The target is a glutathione S-transferase domain protein.

Target sequence: MTVDETLLHLCTPAERAAYELAGRIAPPSLDEVGFVHLSTPDQVALPAQRLFAGRTDLSLLVVDPAVLTDAGVEVRWEPGVPGDPESMRFPHAYGAVPAEAIRAVLPYPPGPDGFTAPQLP

Starting antibody Fv, numbered sequentially along each chain: VH: QVQLVQSGAEVKKPGASVKVSCKASGYTLRYNVSNWMRQAPGQGLEWMGWILFLLDSSKYADKFQGRVTFTLDTSISTAYMELSRLRSDDTAVYYCARLYRKDRAFDYWGQGTLVTVSS VL: DVVMTQSPLSLPVTLGQPASISCRSSQSLVDSNDDTLLHWYLQKPGQSPQLLIYKASNRASGVPDRFSGSGSGTDFTLKISRVEAEDVGVYYCMQTIEAPITFGQGTKLEIK

Here is the predicted structure of the unmutated complex.
């Protein structure tokens, strides 16, 4: 992967607490779909709105791809559904993301009309 | 244990609609791609389309566009396929299936729902 | 649309003998991550399809090792080393490289 993009994992307070206790990001969806779903800043608003509409307590975990590589966790840029255009690619981490890969934890409140692209430092 | 259980057989008249349900257990519909196929008697498999809640994504095969609608009720872990303006060549067994996103194949299928359209 | 062409469409086989089914696609099934998105299914009489092989050559869980898949690009083969009575049914290849998702016409395997 040669593209330098910010990778984000959206989570609730309960999920964040579970990840901190376990030392890794391993949501139930990892077992169900085979990877951890990540997002770029331009992508994350849609799943936030679909899964968590109205929530004001979400966090974005900023994930360091170099740490993933060192841990043997491959990030693949794939269409969200097989058969969608290759231009509609999302970062998928093929394995649990070690807590050491979390560079930052950012609050992610919605705007007046729902979630929008986050403003990152 | 992943399991997909579909609603029972239906007999319909031409021009009616049918709504087939597919209850999923052992996984979460919100993150998974639900696919629908059909198979007319003595014929091959035909893909009808998919729905994914997470990305607000759905796609219908062209021949069904305008007649088919997929919906999800994630509170009861159930996917639905509704086909309208039925005609006799819609007589088929309808299947739901999970696309396992890592392997990109349909790894679990429902038992099938026979829909018979006759006058 | 990706057209999937199976050969033969009817395959009578003597019990215990090998069988081979061919599938050809109208375009490459290799994706940008170098995966080959060709899969094989068996539909036994009166049953739902079941996954046999995914990504051209990987056996699904619980599938006997007498089943093997090979090929790349546009030409694919499913082999059964020794056909058993329980292998009777219709075999389908399927691609997931692009929508619409498409199946081959099916190969009906029968014991002669």
């Amino acid at each position: 992967m040669t593209v330098d993009e910010t990778l984000l994992h959206l989570c609730t307070p309960a999920e964040r607490a579970a990840y901190e206790l376990a030392g890794r990001i391993a949501p139930p969806s990892l077992d169900e779909v085979g990877f951890v779903h990540l997002s770029t800043p331009d992508q994350v608003a849609l799943p936030a709105q679909r899964l968590f509409a109205g929530r004001t307590d979400l966090s974005l975990l900023v994930v360091d791809p170099a740490v993933l590589t060192d841990a043997g966790v491959e990030v693949r840029w794939e269409p969200g559904v097989p058969g969608d255009p290759e231009s509609m690619r999302f970062p998928h981490a093929y394995g649990a993301v070690p807590a050491e890969a979390i560079r930052a934890v950012l609050p992610y409140p919605p705007g007046p009309d729902g979630f929008t692209a986050p403003q990152l430092p | 244990q992943v399991q997909l259980v579909q609603s029972g057989a239906e007999v319909k008249k031409p021009g009616a609609s049918v709504k087939v349900s597919c209850k999923a257990s052992g996984y979460t519909l919100r993150y998974n791609v639900s696919n629908w196929m059909r198979q007319a008697p003595g014929q091959g498999l035909e893909w009808m389309g998919w729905i994914l809640f997470l990305l607000d994504s759905s796609k219908y095969a062209d021949k069904f566009q305008g007649r088919v609608t997929f919906t999800l009720d994630t509170s009861i872990s159930t996917a639905y396929m509704e086909l309208s303006r039925l005609r006799s060549d819609d007589t088929a067994v309808y299947y739901c299936a999970r696309l396992y996103r890592k392997d990109r194949a349909f790894d679990y299928w429902g038992q099938g729902t026979l829909v018979t359209v006759s006058s | 649309d990706v057209v999937m062409t199976q050969s033969p469409l009817s395959l009578p086989v003597t019990l215990g003998q090998p069988a081979s089914i061919s599938c050809r696609s109208s375009q490459s099934l290799v994706d940008s991550n170098d995966d080959t998105l060709l899969h094989w299914y068996l539909q036994k009489p009166g049953q739902s399809p079941q996954l046999l092989i995914y990504k051209a050559s990987n056996r699904a869980s619980g599938v006997p090792d007498r089943f093997s898949g090979s090929g790349s690009g546009t030409d694919f083969t499913l082999k059964i080393s020794r056909v058993e009575a329980e292998d009777v049914g219709v075999y389908y290849c399927m691609q997931t490289i692009e929508a619409p998702i498409t199946f081959g016409q099916g190969t009906k395997l029968e014991i002669k």

All structures are computed models of the complex, and the binding outcomes are predictions drawn from them, not measurements.

## Candidate 1

Light I97→N replaces a CDR-L3 residue that only grazes target G83. Against the starting sequence, the predicted outcome is a wash. Asparagine is equally peripheral, which may explain the indifference, and the start remains the parent sequence.

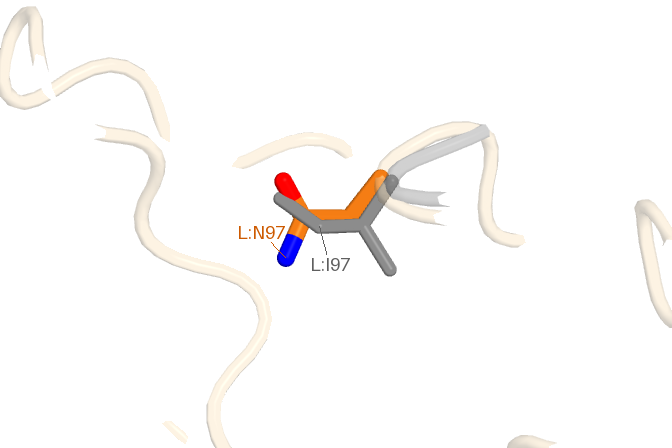
Light I97→N, with the old side chain gray and the new one orange; target residues, blue in the close-ups, are too distant to appear here. These views use one predicted model apiece and draw its polar contacts as dashes; the text follows the consensus of the predictions, so the two can differ.

## Candidate 2

Light N33→Y alters a CDR-L1 residue resting against target R76. This variant is predicted to bind far more strongly and becomes the parent sequence. Tyrosine keeps that contact and adds a hydrogen bond to the backbone of target W77, probably because its ring can lie along the arginine while extending a hydroxyl beyond asparagine's reach. Elsewhere, heavy L55 meets target L46, light K55 no longer sits near the like charge of target R76, and light S32 loses its hydrogen bond to target E86.

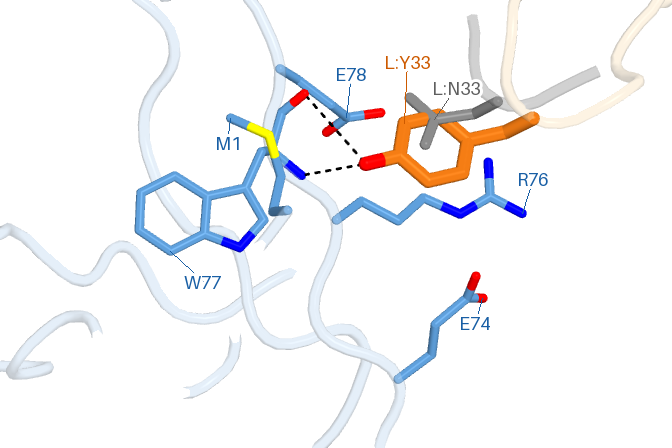
Light N33→Y beside target R76, W77 and E78.

## Candidate 3

Heavy F53→L changes a CDR-H2 residue that lies against target R50 and hydrogen-bonds to it through the backbone. The modelled outcome is a loss of binding, and the edit is dropped. Leucine touches target L51 instead, giving up both interactions, while heavy L54 and L55 lose target P47 and L46, respectively. The loop appears to sit less well against this helix.

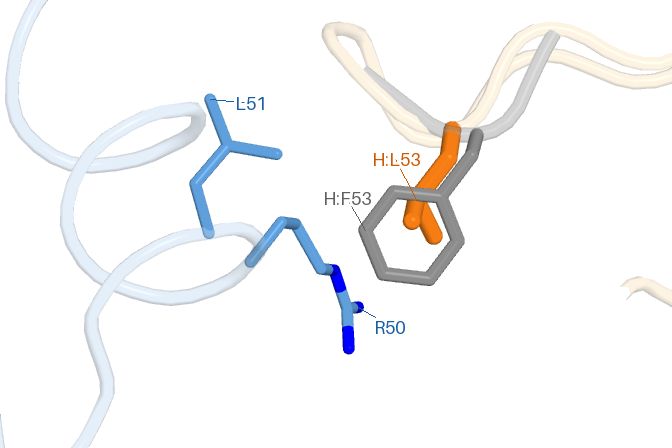
Heavy F53→L with target R50 and L51.

## Candidate 4

Heavy R30→H and N32→R edit CDR-H1, where R30 contacts target L51 and N32 hydrogen-bonds to target E32. Relative to the parent sequence, the prediction is a large loss, so neither is kept. The modelled complex is too uncertain to assign contacts. Arginine may crowd the space that asparagine occupies, but the edits cannot be separated.

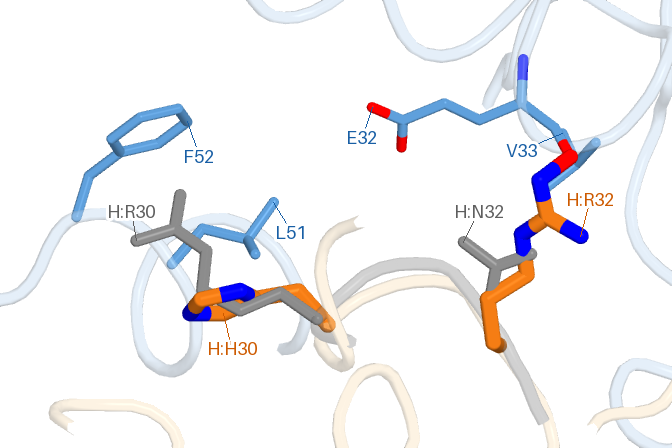
Heavy R30→H and N32→R with target E32, V33, L51 and F52.

## Candidate 5

Heavy T28→Y is paired with heavy D56→S. T28 hydrogen-bonds to target E32 through side chain and backbone, and D56 forms a salt bridge with target R50. The variant is expected to bind less strongly and is set aside. Tyrosine keeps the backbone bond but trades the side-chain bond for packing, and serine offers a neutral hydrogen bond in place of the salt bridge. Either exchange could account for the decline.

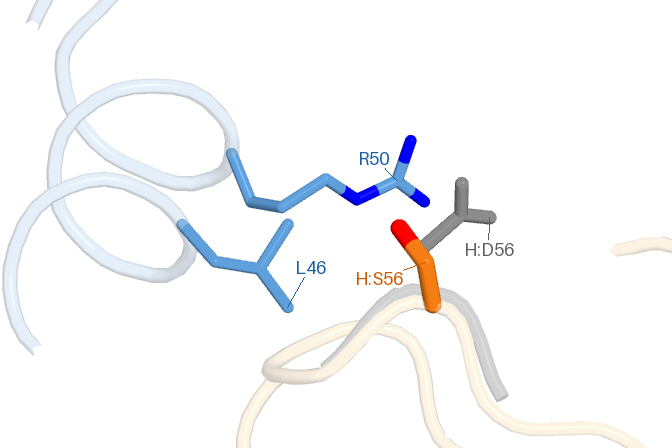
Heavy D56→S with target L46 and R50.

## Candidate 6

Heavy R98→N and K102→I fall in CDR-H3. R98 skims target E32, while K102 shares a backbone hydrogen bond with target V33 and lies against target G34 and Y94. The computed outcome is a severe loss of binding, and the parent sequence stands. Both edits remove positive charge near an acidic stretch of the target, but without a reliable structure the cause stays open.

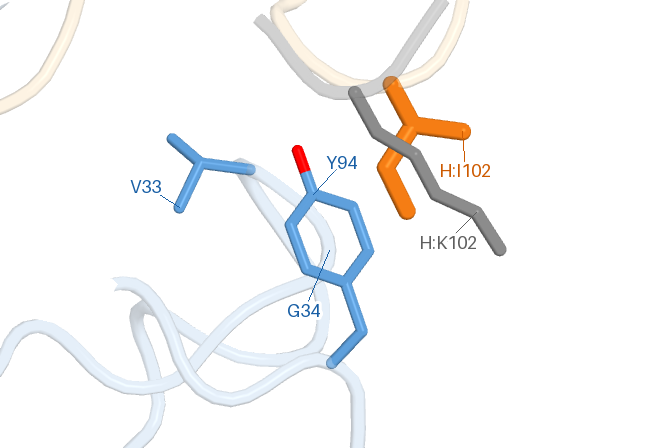
Heavy K102→I with target V33, G34 and Y94.

## Candidate 7

Heavy L99→R replaces a leucine touching target P82, and heavy K102→R replaces the lysine beside target V33, G34 and Y94. The prediction is a large loss against the parent sequence, and both are discarded. The arginines preserve these contacts except that with Y94, while heavy Y27 and N32 disengage from target E32. Added bulk in CDR-H3 may disturb the neighbouring loop, though neither edit is tested alone.

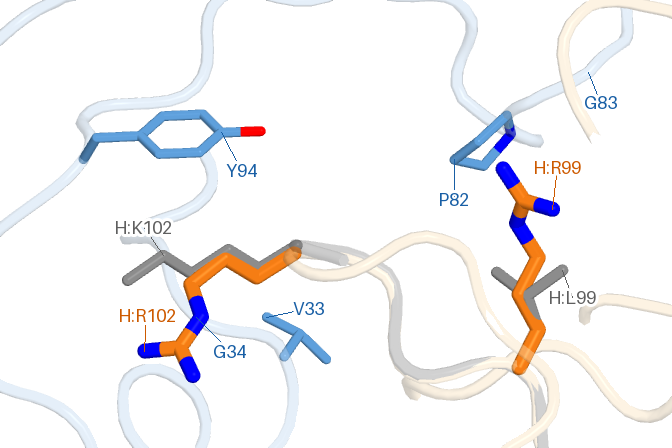
Heavy L99→R and K102→R with target V33, G34, P82 and Y94.

## Candidate 8

Heavy F53→E changes the ring against target R50, and heavy K59→H changes a residue at the margin of target E86. The variant is predicted to bind about as strongly and is not adopted. Histidine only brushes target D84. Glutamate loses the packing against R50 but, unlike leucine, keeps the backbone hydrogen bond, suggesting that this bond matters more than the ring.

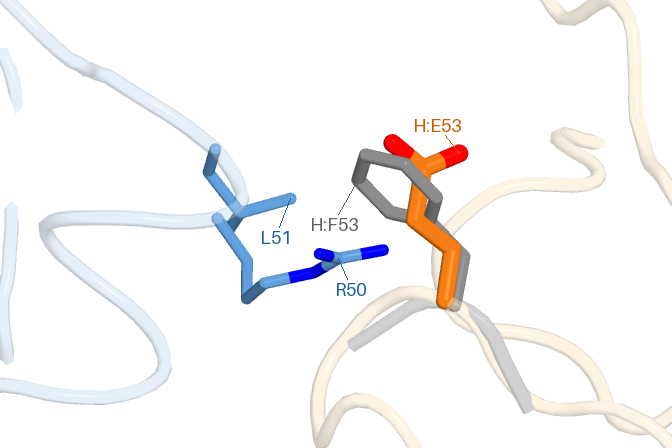
Heavy F53→E with target R50 and L51.

## Candidate 9

Heavy T28→S alters a hydrogen-bond partner of target E32, and light I97→L a residue just reaching target G83. The modelled outcome is no real change in binding, leaving the parent sequence in place. Leucine stays peripheral. Serine keeps only the backbone bond to E32, and heavy N32 also loses its bond there. New packing of heavy V33 and W50 against target P82 may compensate.

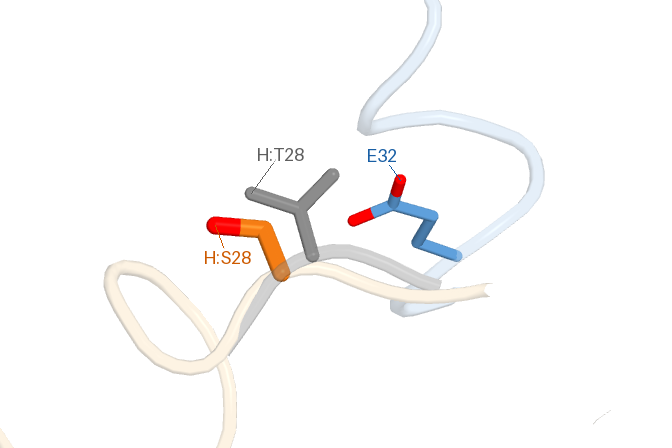
Heavy T28→S with target E32.

## Candidate 10

Heavy R30→N accompanies heavy R101→Q. R30 touches target L51, while R101 rests against target V33 and F35 and hydrogen-bonds to the backbone of target G80. The predicted result is a gain, and both edits enter the parent sequence. Asparagine keeps L51; glutamine keeps V33 and F35, adds target P82 and loses the G80 bond. Smaller, neutral residues may suit these nonpolar surfaces, although the credit cannot be divided.

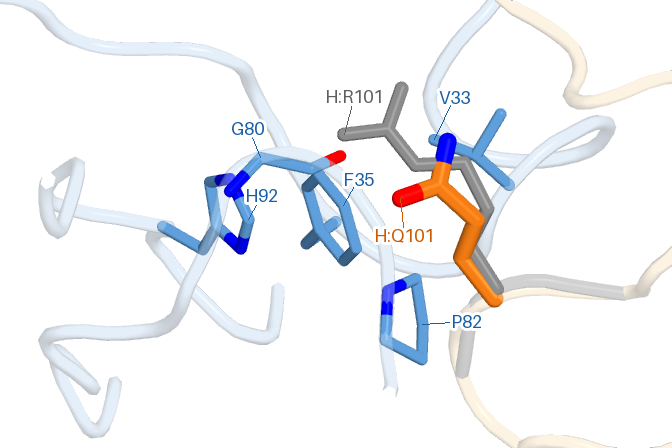
Heavy R101→Q with target V33, F35, G80 and P82.

## Candidate 11

Heavy L52→Q and Y100→Q replace residues lying against target V81 and target E32 to G34, respectively. The variant is expected to bind much as the parent sequence does and is not retained. Q52 hydrogen-bonds to the backbone of target G80, and Q100 to that of target E32. Polar bonds seem to offset the lost packing.

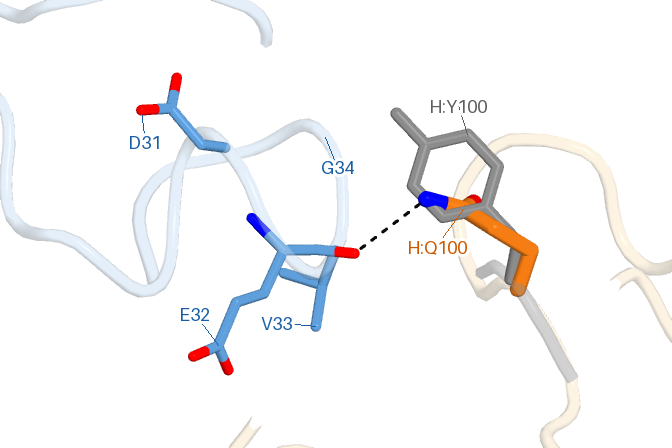
Heavy Y100→Q with target D31, E32, V33 and G34.

## Candidate 12

Light T96→S and I97→L change CDR-L3 residues that scarcely reach target G83. Computed binding is essentially unchanged, and neither is carried forward. Both replacements remain at the fringe, where conservative edits probably matter little.

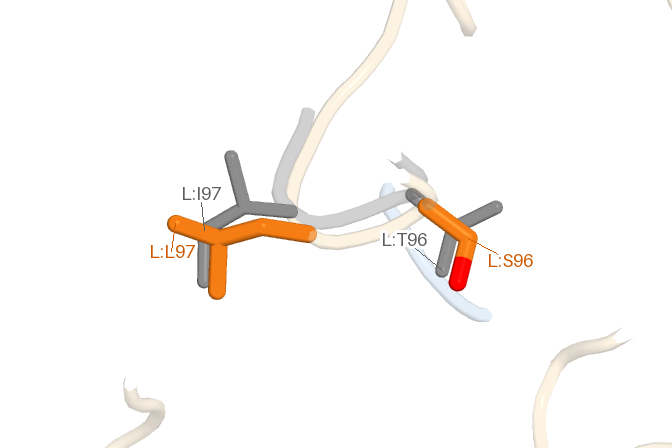
Light T96→S and I97→L, with no target residue near enough to draw.

## Candidate 13

Heavy Y100→F removes the hydroxyl from a ring lying along target E32 to G34, and heavy Q101→M changes the residue against target V33, F35 and P82. The predicted outcome is a wash, so the parent sequence stays. Phenylalanine loses only G34, and methionine reproduces the glutamine's contacts, suggesting that shape counts for more than polarity here.

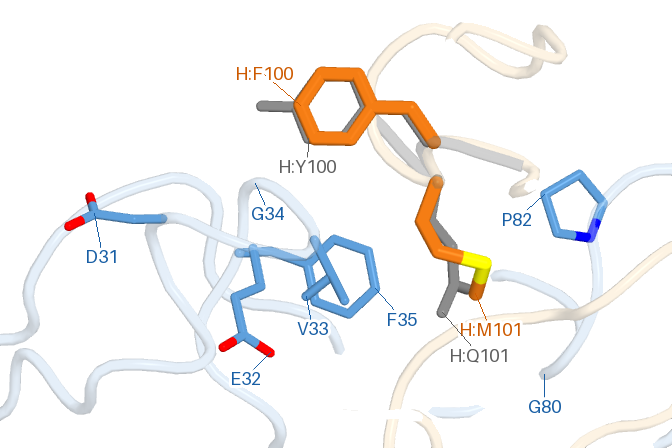
Heavy Y100→F and Q101→M with target E32, V33, F35 and P82.

## Candidate 14

Heavy L55→T shortens a CDR-H2 side chain nestled among target L46, G80 and F90. The variant is predicted to bind less strongly and is dropped. Threonine reaches only F90, and is probably too short and polar for this hydrophobic patch.

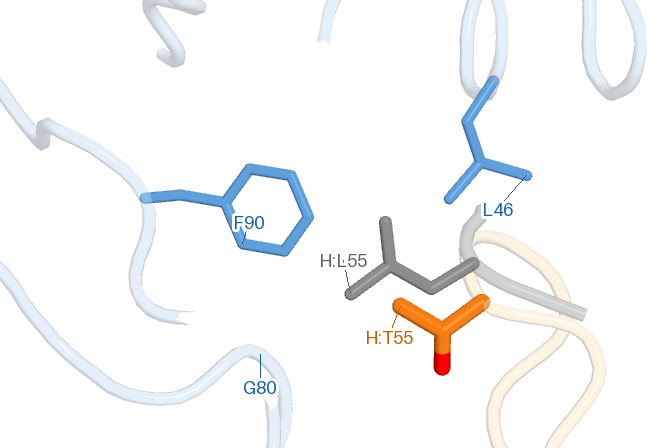
Heavy L55→T with target L46, G80 and F90.

## Candidate 15

Heavy Y31→N replaces a ring contacting target S29, H37 and L51. With it, heavy R104→K changes a residue that forms a salt bridge with target E78 and touches target P82. The modelled outcome is a gain in binding, and both edits are kept. Asparagine makes only glancing contact, and lysine preserves both interactions despite lying near the like charge of target R76.

These local changes do not explain the gain, which may reflect a resettling of the interface. Heavy K59 gains a salt bridge to target D84, light T96 a backbone hydrogen bond with target G83, and heavy Q101 a bond to the backbone of target G80 while leaving target V33.

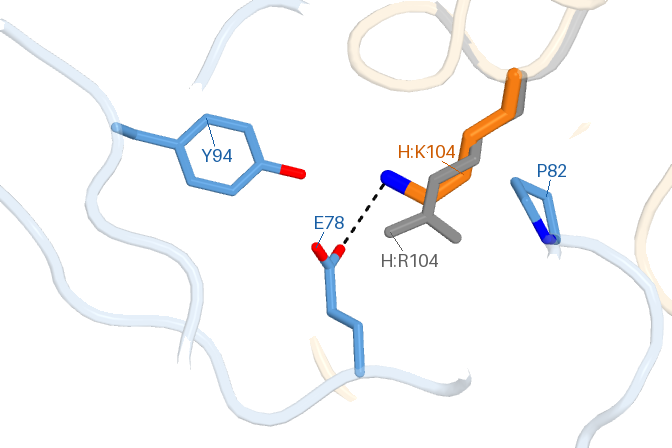
Heavy R104→K with target E78, P82 and Y94.

## What the predictions favor

Candidate 15 ranks best overall and is predicted to bind far more strongly than the start. It carries light N33→Y and heavy R30→N, Y31→N, R101→Q and R104→K.

Its sequence: VH: QVQLVQSGAEVKKPGASVKVSCKASGYTLNNNVSNWMRQAPGQGLEWMGWILFLLDSSKYADKFQGRVTFTLDTSISTAYMELSRLRSDDTAVYYCARLYQKDKAFDYWGQGTLVTVSS VL: DVVMTQSPLSLPVTLGQPASISCRSSQSLVDSYDDTLLHWYLQKPGQSPQLLIYKASNRASGVPDRFSGSGSGTDFTLKISRVEAEDVGVYYCMQTIEAPITFGQGTKLEIK

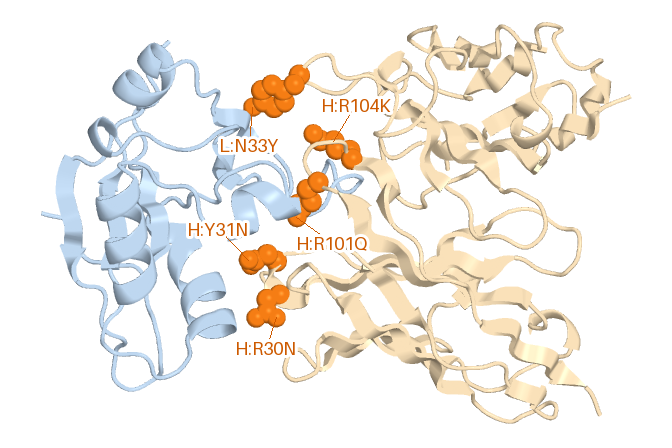
The final complex, with the target pale blue, the binder pale orange and side chains that differ from the start as orange spheres.

The predictions favor tyrosine at light 33, against target R76 and W77, the only gain traced to a single edit. In CDR-H2, they favor a leucine-sized hydrophobic side chain at heavy 55, a residue at heavy 53 that preserves the backbone bond to target R50, and probably an acid at heavy 56. Small hydrogen-bonding residues at heavy 28 and 32 appear to suit target E32. On the evidence of paired edits, the preferred residues are asparagine at heavy 30 and 31, a flexible neutral side chain at heavy 101, and lysine at heavy 102 and 104, the latter facing target E78.

Light 96 and 97 and heavy 52, 59 and 100 tolerate the replacements tried. The predictions disfavor leucine at heavy 53, threonine at heavy 55, and heavy T28→Y with D56→S. They weigh most strongly against the heavy-chain pairs R30→H with N32→R, R98→N with K102→I, and L99→R with K102→R.